Researcher: The target is holo-[acyl-carrier-protein] synthase from the Bacteroidota/Chlorobiota group: MSSVYGIGVDIEEVQRFEELTGKWGTRFEERMYTKMEIEYCRGKTSPAQHFAARFAAKEAFAKAIGTGWTGAFRWRDVEVRNDDAGKPHFILHNSLEEQFGQLNVHLSLSHTRAYVTAMVVIQNSGE

The starting minibinder is: SLEEEIEEEAKELIEEFEKLIEKVLNEKQKKDVLEAVSEVLSIVKSSDLTEEEKKEEYQDVVDKIVDKYPEFENIIFLFFIELFPIYFMR

In silico complex, binder last:
């Protein structure tokens, strides 16, 4: 049985992202999200909800690794992608991939119109 | 009042941020980052700028300081992301 390395949860207000993203907030978007994430979110009926969900996912990941605030990394190095069935998962880049790419990282997202929540469980590799 | 609630919430966030950067940044980095915070506060309180001009200038200050210390983007940028809605979402 693989041990739990860490757990993180985050909840975000969708309304905050209506102002933080979009045409005037392109620079914020590019610092926080990959091009793939931006394209995905902008293709949705409610882009702000999907941007908020990815932000919440990245925050939950940072909490799960236990050092997220003091380590050097970029927010877009924690990329969220959806498979063909719509299930979200992480792709880790650069130093995060090097540090955590061998672990089993699980992501779950849920939302209402006003809020999104993300839960991350990181398991050590093994049996 | 609403304005008092905004200023108190912003003050609490800024104080938490100051404590964090004290542990992480050296003196020069900390001075530069706190100067950026002061610039943003001046922008949001300006009587000479429209709401859209404030948001644009806010973004410009943030871009400048994050580009100066990209290795601390996770901390510096997060702070300004959390501060933004306090002043621009009501």
């Amino acid at each position: 049985m693989s041990s739990v390395y860490g757990i993180g949860v985050d909840i975000e207000e969708v309304q905050r992202f209506e102002e933080l993203t979009g045409k005037w907030g392109t620079r914020f978007e590019e610092r926080m999200y990959t091009k793939m994430e931006i394209e995905y979110c902008r293709g949705k009926t409610s882009p702000a909800q999907h941007f908020a969900a990815r932000f919440a996912a990245k925050e939950a990941f940072a909490k799960a690794i236990g050092t997220g605030w003091t380590g050097a990394f970029r927010w877009r190095d924690v990329e969220v992608r959806n498979d063909d069935a719509g299930k979200p998962h992480f792709i880790l880049h650069n130093s995060l991939e090097e540090q955590f790419g061998q672990l089993n990282v699980h992501l779950s997202l849920s939302h209402t119109r006003a809020y999104v929540t993300a839960m991350v469980v990181i398991q050590n590799s093994g049996e | 009042s609403l304005e008092e609630e905004i200023e108190e919430e912003a003050k609490e966030l800024i104080e938490e941020f100051e404590k964090l950067i004290e542990k992480v940044l050296n003196e020069k980095q900390k001075k530069d980052v706190l100067e950026a915070v002061s610039e943003v506060l001046s922008i949001v309180k300006s009587s000479d700028l429209t709401e859209e001009e404030k948001k644009e200038e806010y973004q410009d200050v943030v871009d400048k300081i994050v580009d100066k210390y990209p290795e601390f983007e996770n901390i510096i940028f997060l702070f300004f992301i959390e501060l933004f809605p306090i002043y621009f979402m009501r």

Modeller: The structures and binding effects, however plausible, are all predicted rather than measured.

Researcher: Binder Glu73 forms a salt bridge with target Arg76. What does E73D do?

Modeller: Predicted affinity is about unchanged, so the starting design remains the incumbent. The shorter Asp73 gives up that bridge but touches target Arg74 and hydrogen-bonds to the Trp75 backbone, perhaps an even trade.

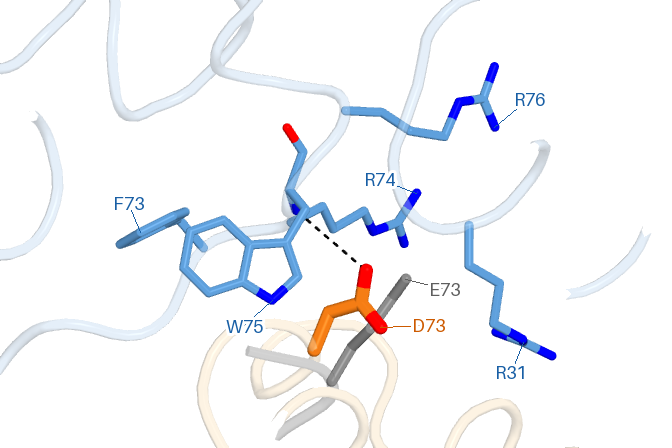
E73D near target Arg74, Trp75 and Arg76, with the old side chain gray, the new one orange and target residues blue. The close-ups each come from a single predicted structure, whose polar contacts are dashed; the text counts only contacts that most of the models share.

Researcher: And L78K/P85M? Binder Leu78 rests against target Trp69 and Trp75, while Pro85 only grazes target Arg16.

Modeller: Predicted affinity holds level, and neither replacement is kept. Lys78 retains both tryptophan contacts and pairs with target Glu59, while Met85 meets target Arg16 and Phe17. The cost of partly burying a charge may offset those gains.

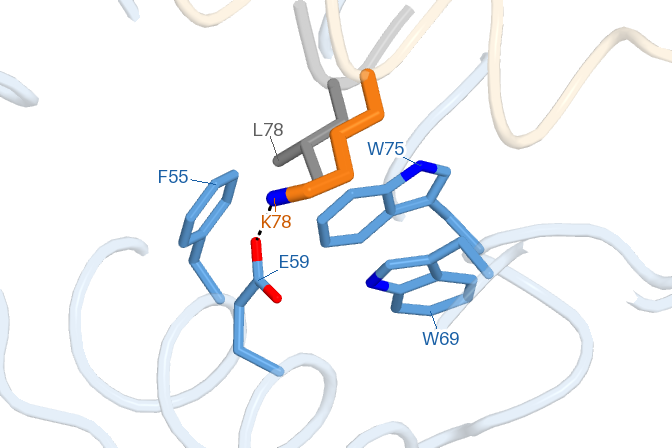
L78K among target Phe55, Glu59, Trp69 and Trp75.

Researcher: What about K45R/M89V? Binder Lys45 has no lasting target contact, and Met89, in a loop, lies against target Gln15, Arg16 and Glu19.

Modeller: Predicted affinity decreases sharply, and the variant cannot be placed reliably on the target. Losing methionine's reach is a plausible cause, though neither replacement is isolated.

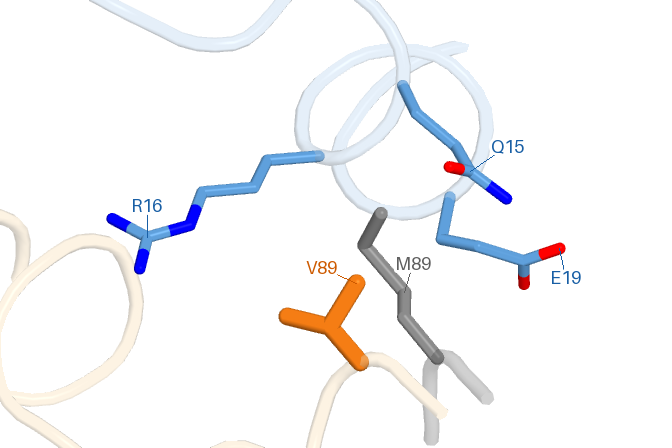
M89V, laid onto the incumbent's pose, beside target Gln15, Arg16 and Glu19.

Researcher: Q59N/M89V combines that valine with a replacement of binder Gln59, which leans on target Arg27. What happens?

Modeller: Again predicted affinity decreases greatly, with no trustworthy binding geometry. The shared M89V becomes the main suspect, but its partners could also contribute.

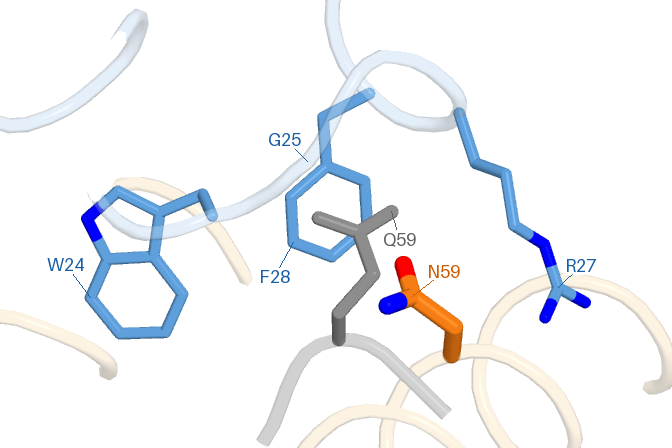
Q59N near target Trp24, Arg27 and Phe28.

Researcher: How does P85E fare, given binder Pro85's faint contact with target Arg16?

Modeller: Predicted affinity increases greatly, making this variant the incumbent. Glu85 lies along target Arg16 and forms a salt bridge with it, while binder Glu82 loses its own. Position 85 probably presents an acid to that arginine better. Removing proline may also steady the binder's fourth helix, although the Met85 variant removes it without net gain.

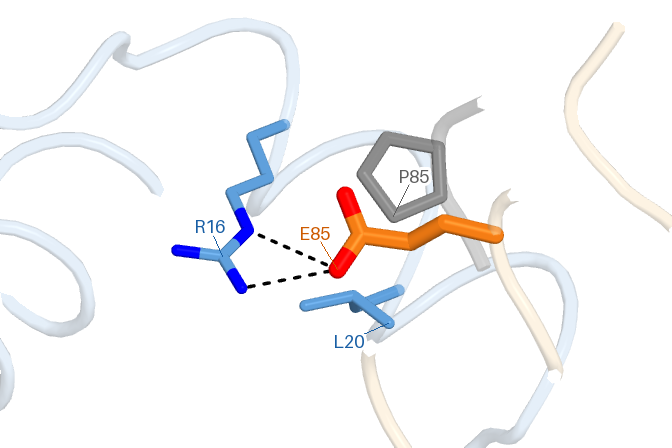
P85E beside target Arg16 and Leu20.

Researcher: With Glu85 in place, binder Glu71 shares a backbone-to-backbone hydrogen bond with target Phe73. What follows from E71W?

Modeller: A large decrease in predicted affinity. Trp71 merely brushes target Gly71, Ala72 and Phe73, and the hydrogen bond disappears. The bulky ring may keep the binder's loop from settling against the target's.

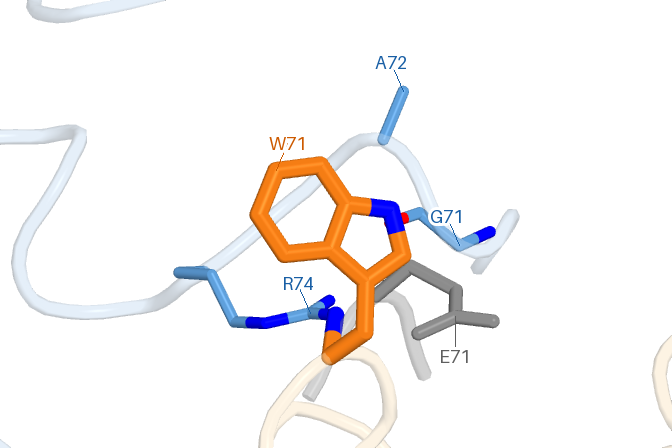
E71W near target Gly71, Ala72 and Arg74.

Researcher: Consider V24T/I81W. Binder Val24 touches target Trp69, and Ile81 sits against target Leu20, Trp24 and Phe28.

Modeller: Predicted affinity decreases steeply. Thr24 has no stable contact, while Trp81 meets the same residues as isoleucine. Tryptophan may be too large for this hydrophobic patch, but the polar threonine could share the blame.

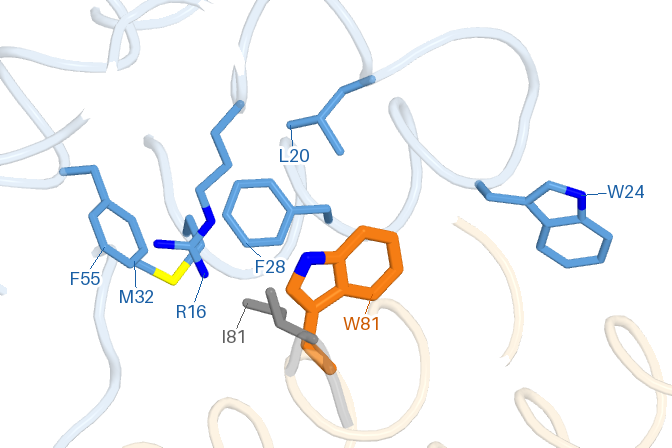
I81W among target Leu20, Trp24, Phe28 and Phe55.

Researcher: What does E73D do in this incumbent? Here binder Glu73 pairs with target Arg31, touches Arg74 and hydrogen-bonds to the Trp75 backbone.

Modeller: It leaves predicted affinity much the same, so Glu73 stays. Asp73 loses target Arg31 but still engages Arg74 and Trp75, suggesting that either acid suits this loop.

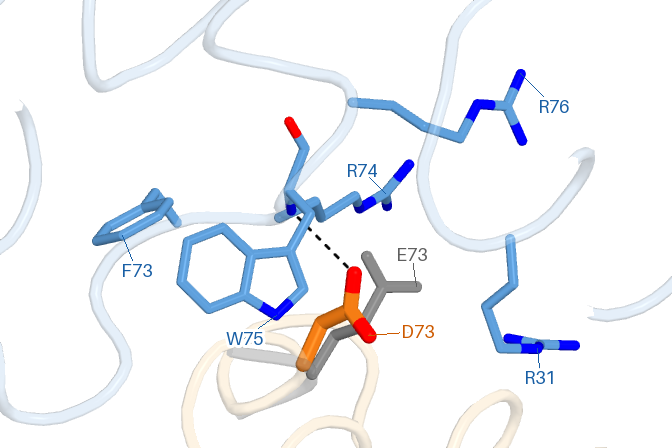
E73D with target Arg31, Arg74 and Trp75.

Researcher: And P70V/N74S? Binder Pro70 skims target Arg74. Binder Asn74 hydrogen-bonds to the target's Gly71 backbone and nestles against Phe73 and Trp75, bonding to both through its own backbone.

Modeller: Predicted affinity decreases. Val70 makes no persistent contact, and Ser74 engages only target Trp75. A looser hold on the target loop is a likely reason, though losing proline's rigidity may matter too.

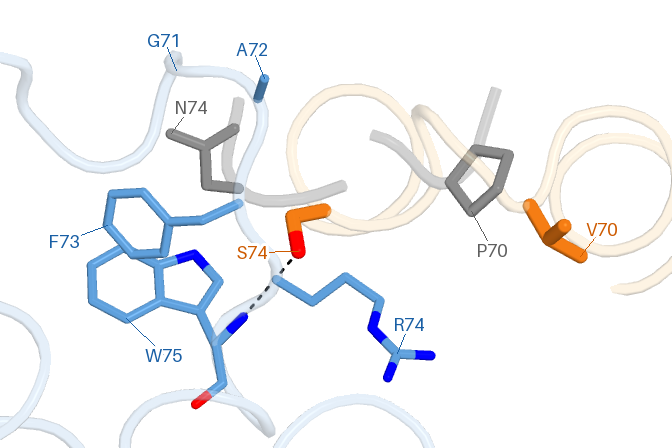
P70V/N74S along the target stretch from Gly71 to Trp75.

Researcher: N74F/F84Y replaces that same asparagine along with binder Phe84, which contacts target Lys23 and Trp24. What is the result?

Modeller: There is a marked decrease in predicted affinity. Phe74 reaches target Ala62, Trp69, Phe73 and Trp75 but loses the hydrogen bond to Gly71, and Tyr84 keeps only target Trp24. Added hydrophobic contact apparently cannot cover the losses, whichever replacement is responsible.

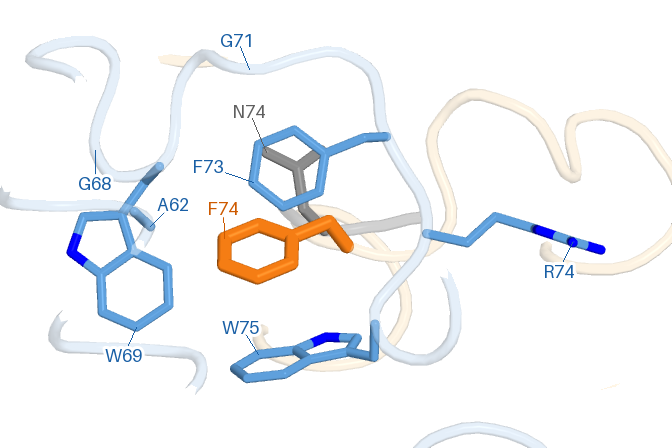
N74F among target Ala62, Trp69, Phe73 and Trp75.

Researcher: What about Q59G? Binder Gln59 now touches target Trp24 and Arg27 and hydrogen-bonds to both.

Modeller: Predicted affinity decreases substantially. Gly59 retains only its backbone hydrogen bond to target Arg27. Glycine removes the side-chain contacts and may also loosen the binder's third helix.

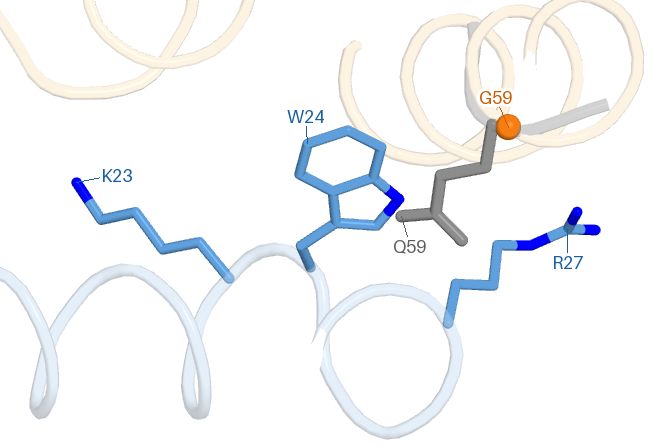
Q59G beside target Lys23, Trp24 and Arg27.

Researcher: And N74V alone, where binder Asn74 engages target Gly71, Phe73 and Trp75?

Modeller: That replacement decreases predicted affinity sharply. Val74 touches target Trp69 and Trp75 but makes none of the hydrogen bonds. Together with the serine and phenylalanine variants, this suggests that asparagine's polar fit to the loop backbone matters.

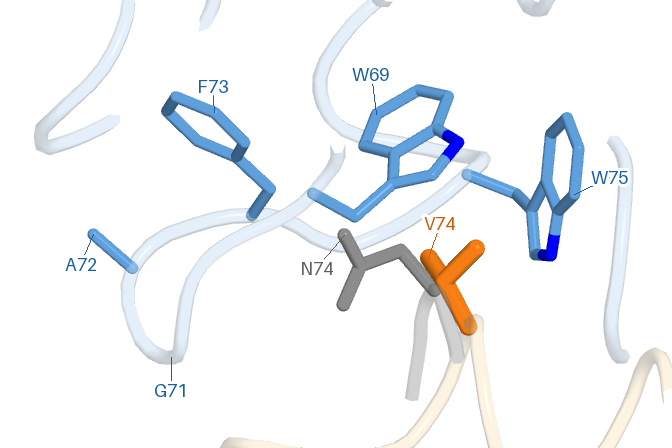
N74V near target Trp69, Gly71, Phe73 and Trp75.

Researcher: Binder Asp63 forms salt bridges with target Arg27 and Arg31. How does D63E compare?

Modeller: Predicted affinity decreases by a wide margin. Glu63 hardly contacts either arginine. The charge is the same, so the extra methylene probably moves the carboxylate away from the spot where it serves both.

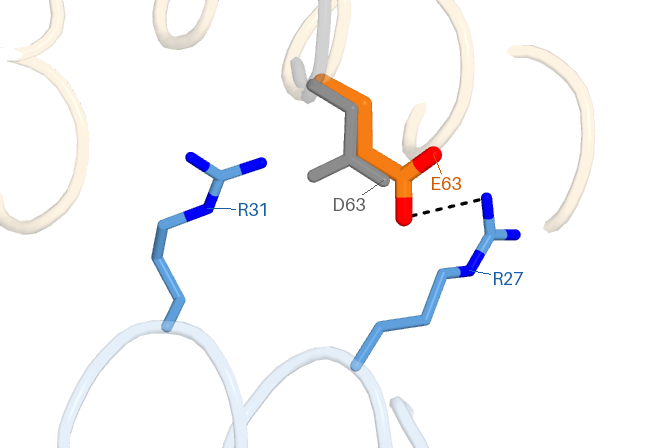
D63E with target Arg27 and Arg31.

Researcher: What of F80H? Binder Phe80 has only a glancing contact with target Trp24.

Modeller: Predicted affinity decreases strongly. His80 touches that tryptophan just as lightly, so its direct contacts don't explain the result. Phenylalanine may support the binder's own packing.

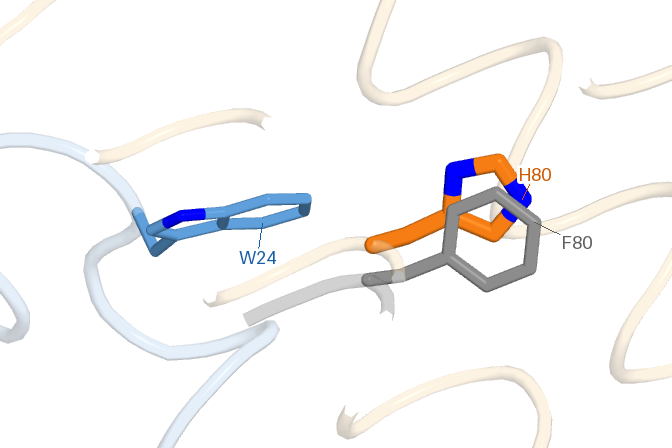
F80H near target Trp24.

Researcher: In K55I/Q59S, the outgoing binder Lys55 lies against target Lys23, and Gln59 engages target Trp24 and Arg27. What happens?

Modeller: Predicted affinity increases, and this variant becomes the incumbent. Ile55 settles against target Trp24, while Ser59 hydrogen-bonds to that tryptophan and still contacts target Arg27. Isoleucine plausibly trades an encounter between positive charges for hydrophobic contact, and serine, unlike glycine, offers a polar side chain. Neither can be credited alone.

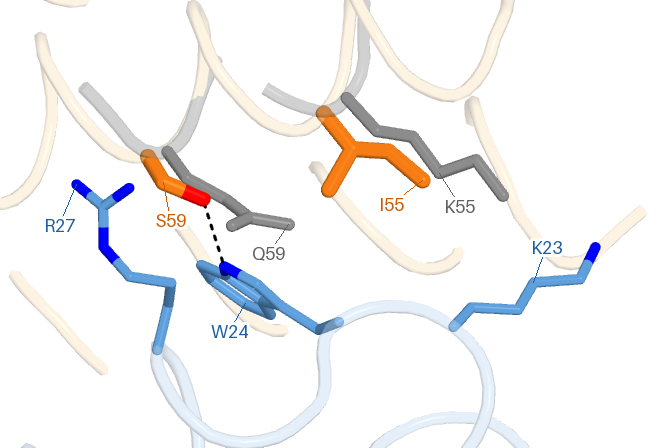
K55I/Q59S around target Lys23, Trp24 and Arg27.

Researcher: From there, what does F88Y/M89Y do? Binder Phe88 hydrogen-bonds through its backbone to target Lys23, and Met89 touches target Glu19 and Leu20.

Modeller: It brings a large decrease in predicted affinity. Tyr88 has no steady partner, Tyr89 lies against target Glu19 and Lys23, and binder Ile55 loses target Trp24. The larger side chains may shift how the binder sits.

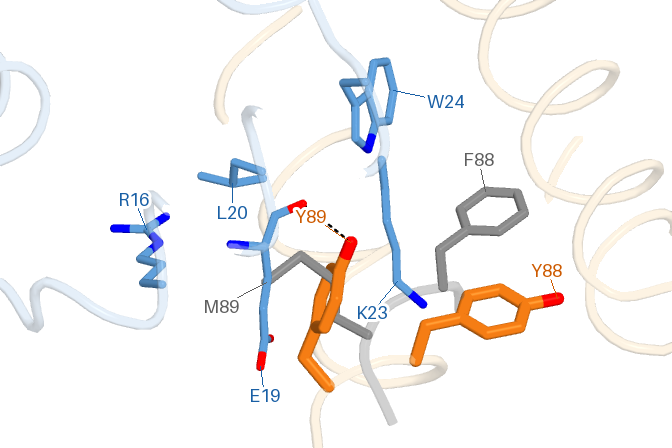
F88Y/M89Y near target Glu19, Leu20, Lys23 and Trp24.

Researcher: And V66L/E73D? Binder Val66 touches target Arg31, while Glu73 pairs with that arginine and contacts target Arg74.

Modeller: Predicted affinity scarcely moves, and the incumbent stands. Leu66 keeps the contact with target Arg31, while Asp73 exchanges its salt bridge for a hydrogen bond to the target's Trp75 backbone. These conservative replacements seem tolerated together.

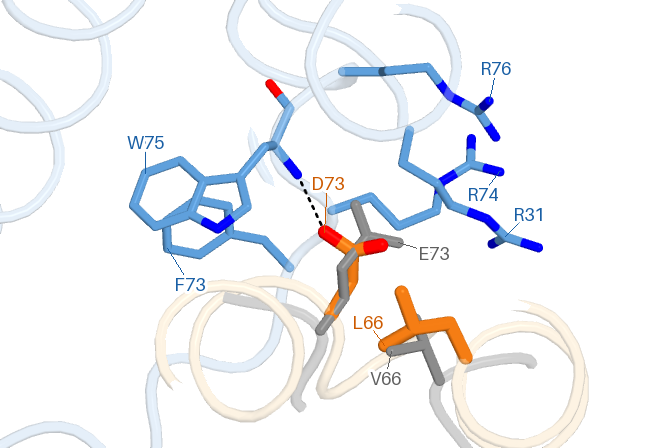
V66L/E73D beside target Arg31, Arg74 and Trp75.

Researcher: What about F88K, where binder Phe88 meets target Lys23 through its backbone?

Modeller: Predicted affinity decreases greatly. Lys88 keeps that hydrogen bond, but binder Ile55 and Ser59 lose their interactions with target Trp24. The local contacts give no clear reason, though a positive charge may be unwelcome on this basic surface.

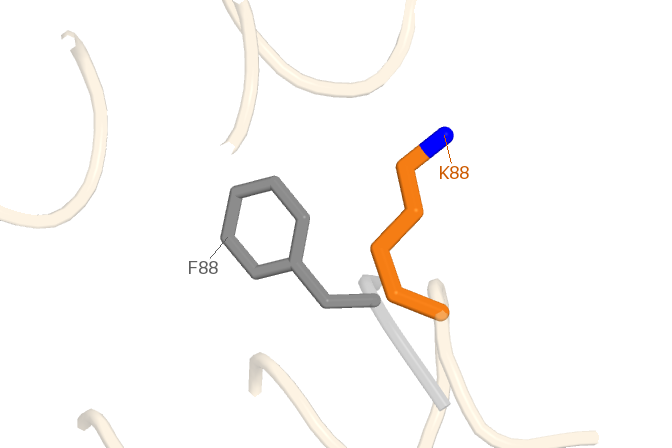
F88K, with no target residue close enough to be drawn.

Researcher: Which design is best overall?

Modeller: The one carrying K55I/Q59S/P85E, with a confidently modelled interface and a large increase in predicted affinity over the start: SLEEEIEEEAKELIEEFEKLIEKVLNEKQKKDVLEAVSEVLSIVKSSDLTEEEKIEEYSDVVDKIVDKYPEFENIIFLFFIELFEIYFMR

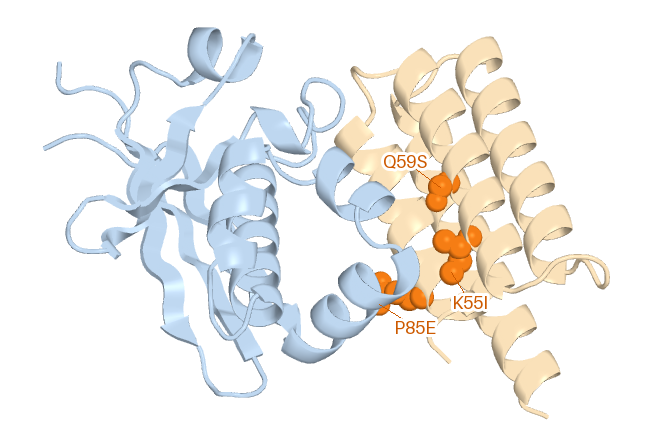
The whole final complex, with the target pale blue, the binder pale orange and the side chains that differ from the start as orange spheres.

Researcher: So what does this target want from a binder?

Modeller: The predictions favor a hydrophobic center bordered by well-placed acids, carried on the binder's third and fourth helices. Binder Phe77, Leu78, Ile81 and Phe84 cover the patch formed by target Leu20, Trp24, Phe28, Met32, Phe55 and Trp75. A hydrophobic Ile55 together with a small polar Ser59 on the binder also suits target Trp24.

Among the binder's acids, Glu85 pairs with target Arg16, Glu56 and Asp60 with target Arg27, and Asp67 with target Arg31. Binder position 63 favors the short aspartate, which bridges target Arg27 and Arg31, whereas position 73 accepts either acid. Binder Asn74 supplies the polar fit around target Phe73 and Trp75.

On the binder, the predictions argue against glycine at 59, glutamate at 63, tryptophan at 71, valine at 74, histidine at 80 and lysine at 88. They also favor keeping Ile81 and Met89, although that evidence comes only from paired replacements.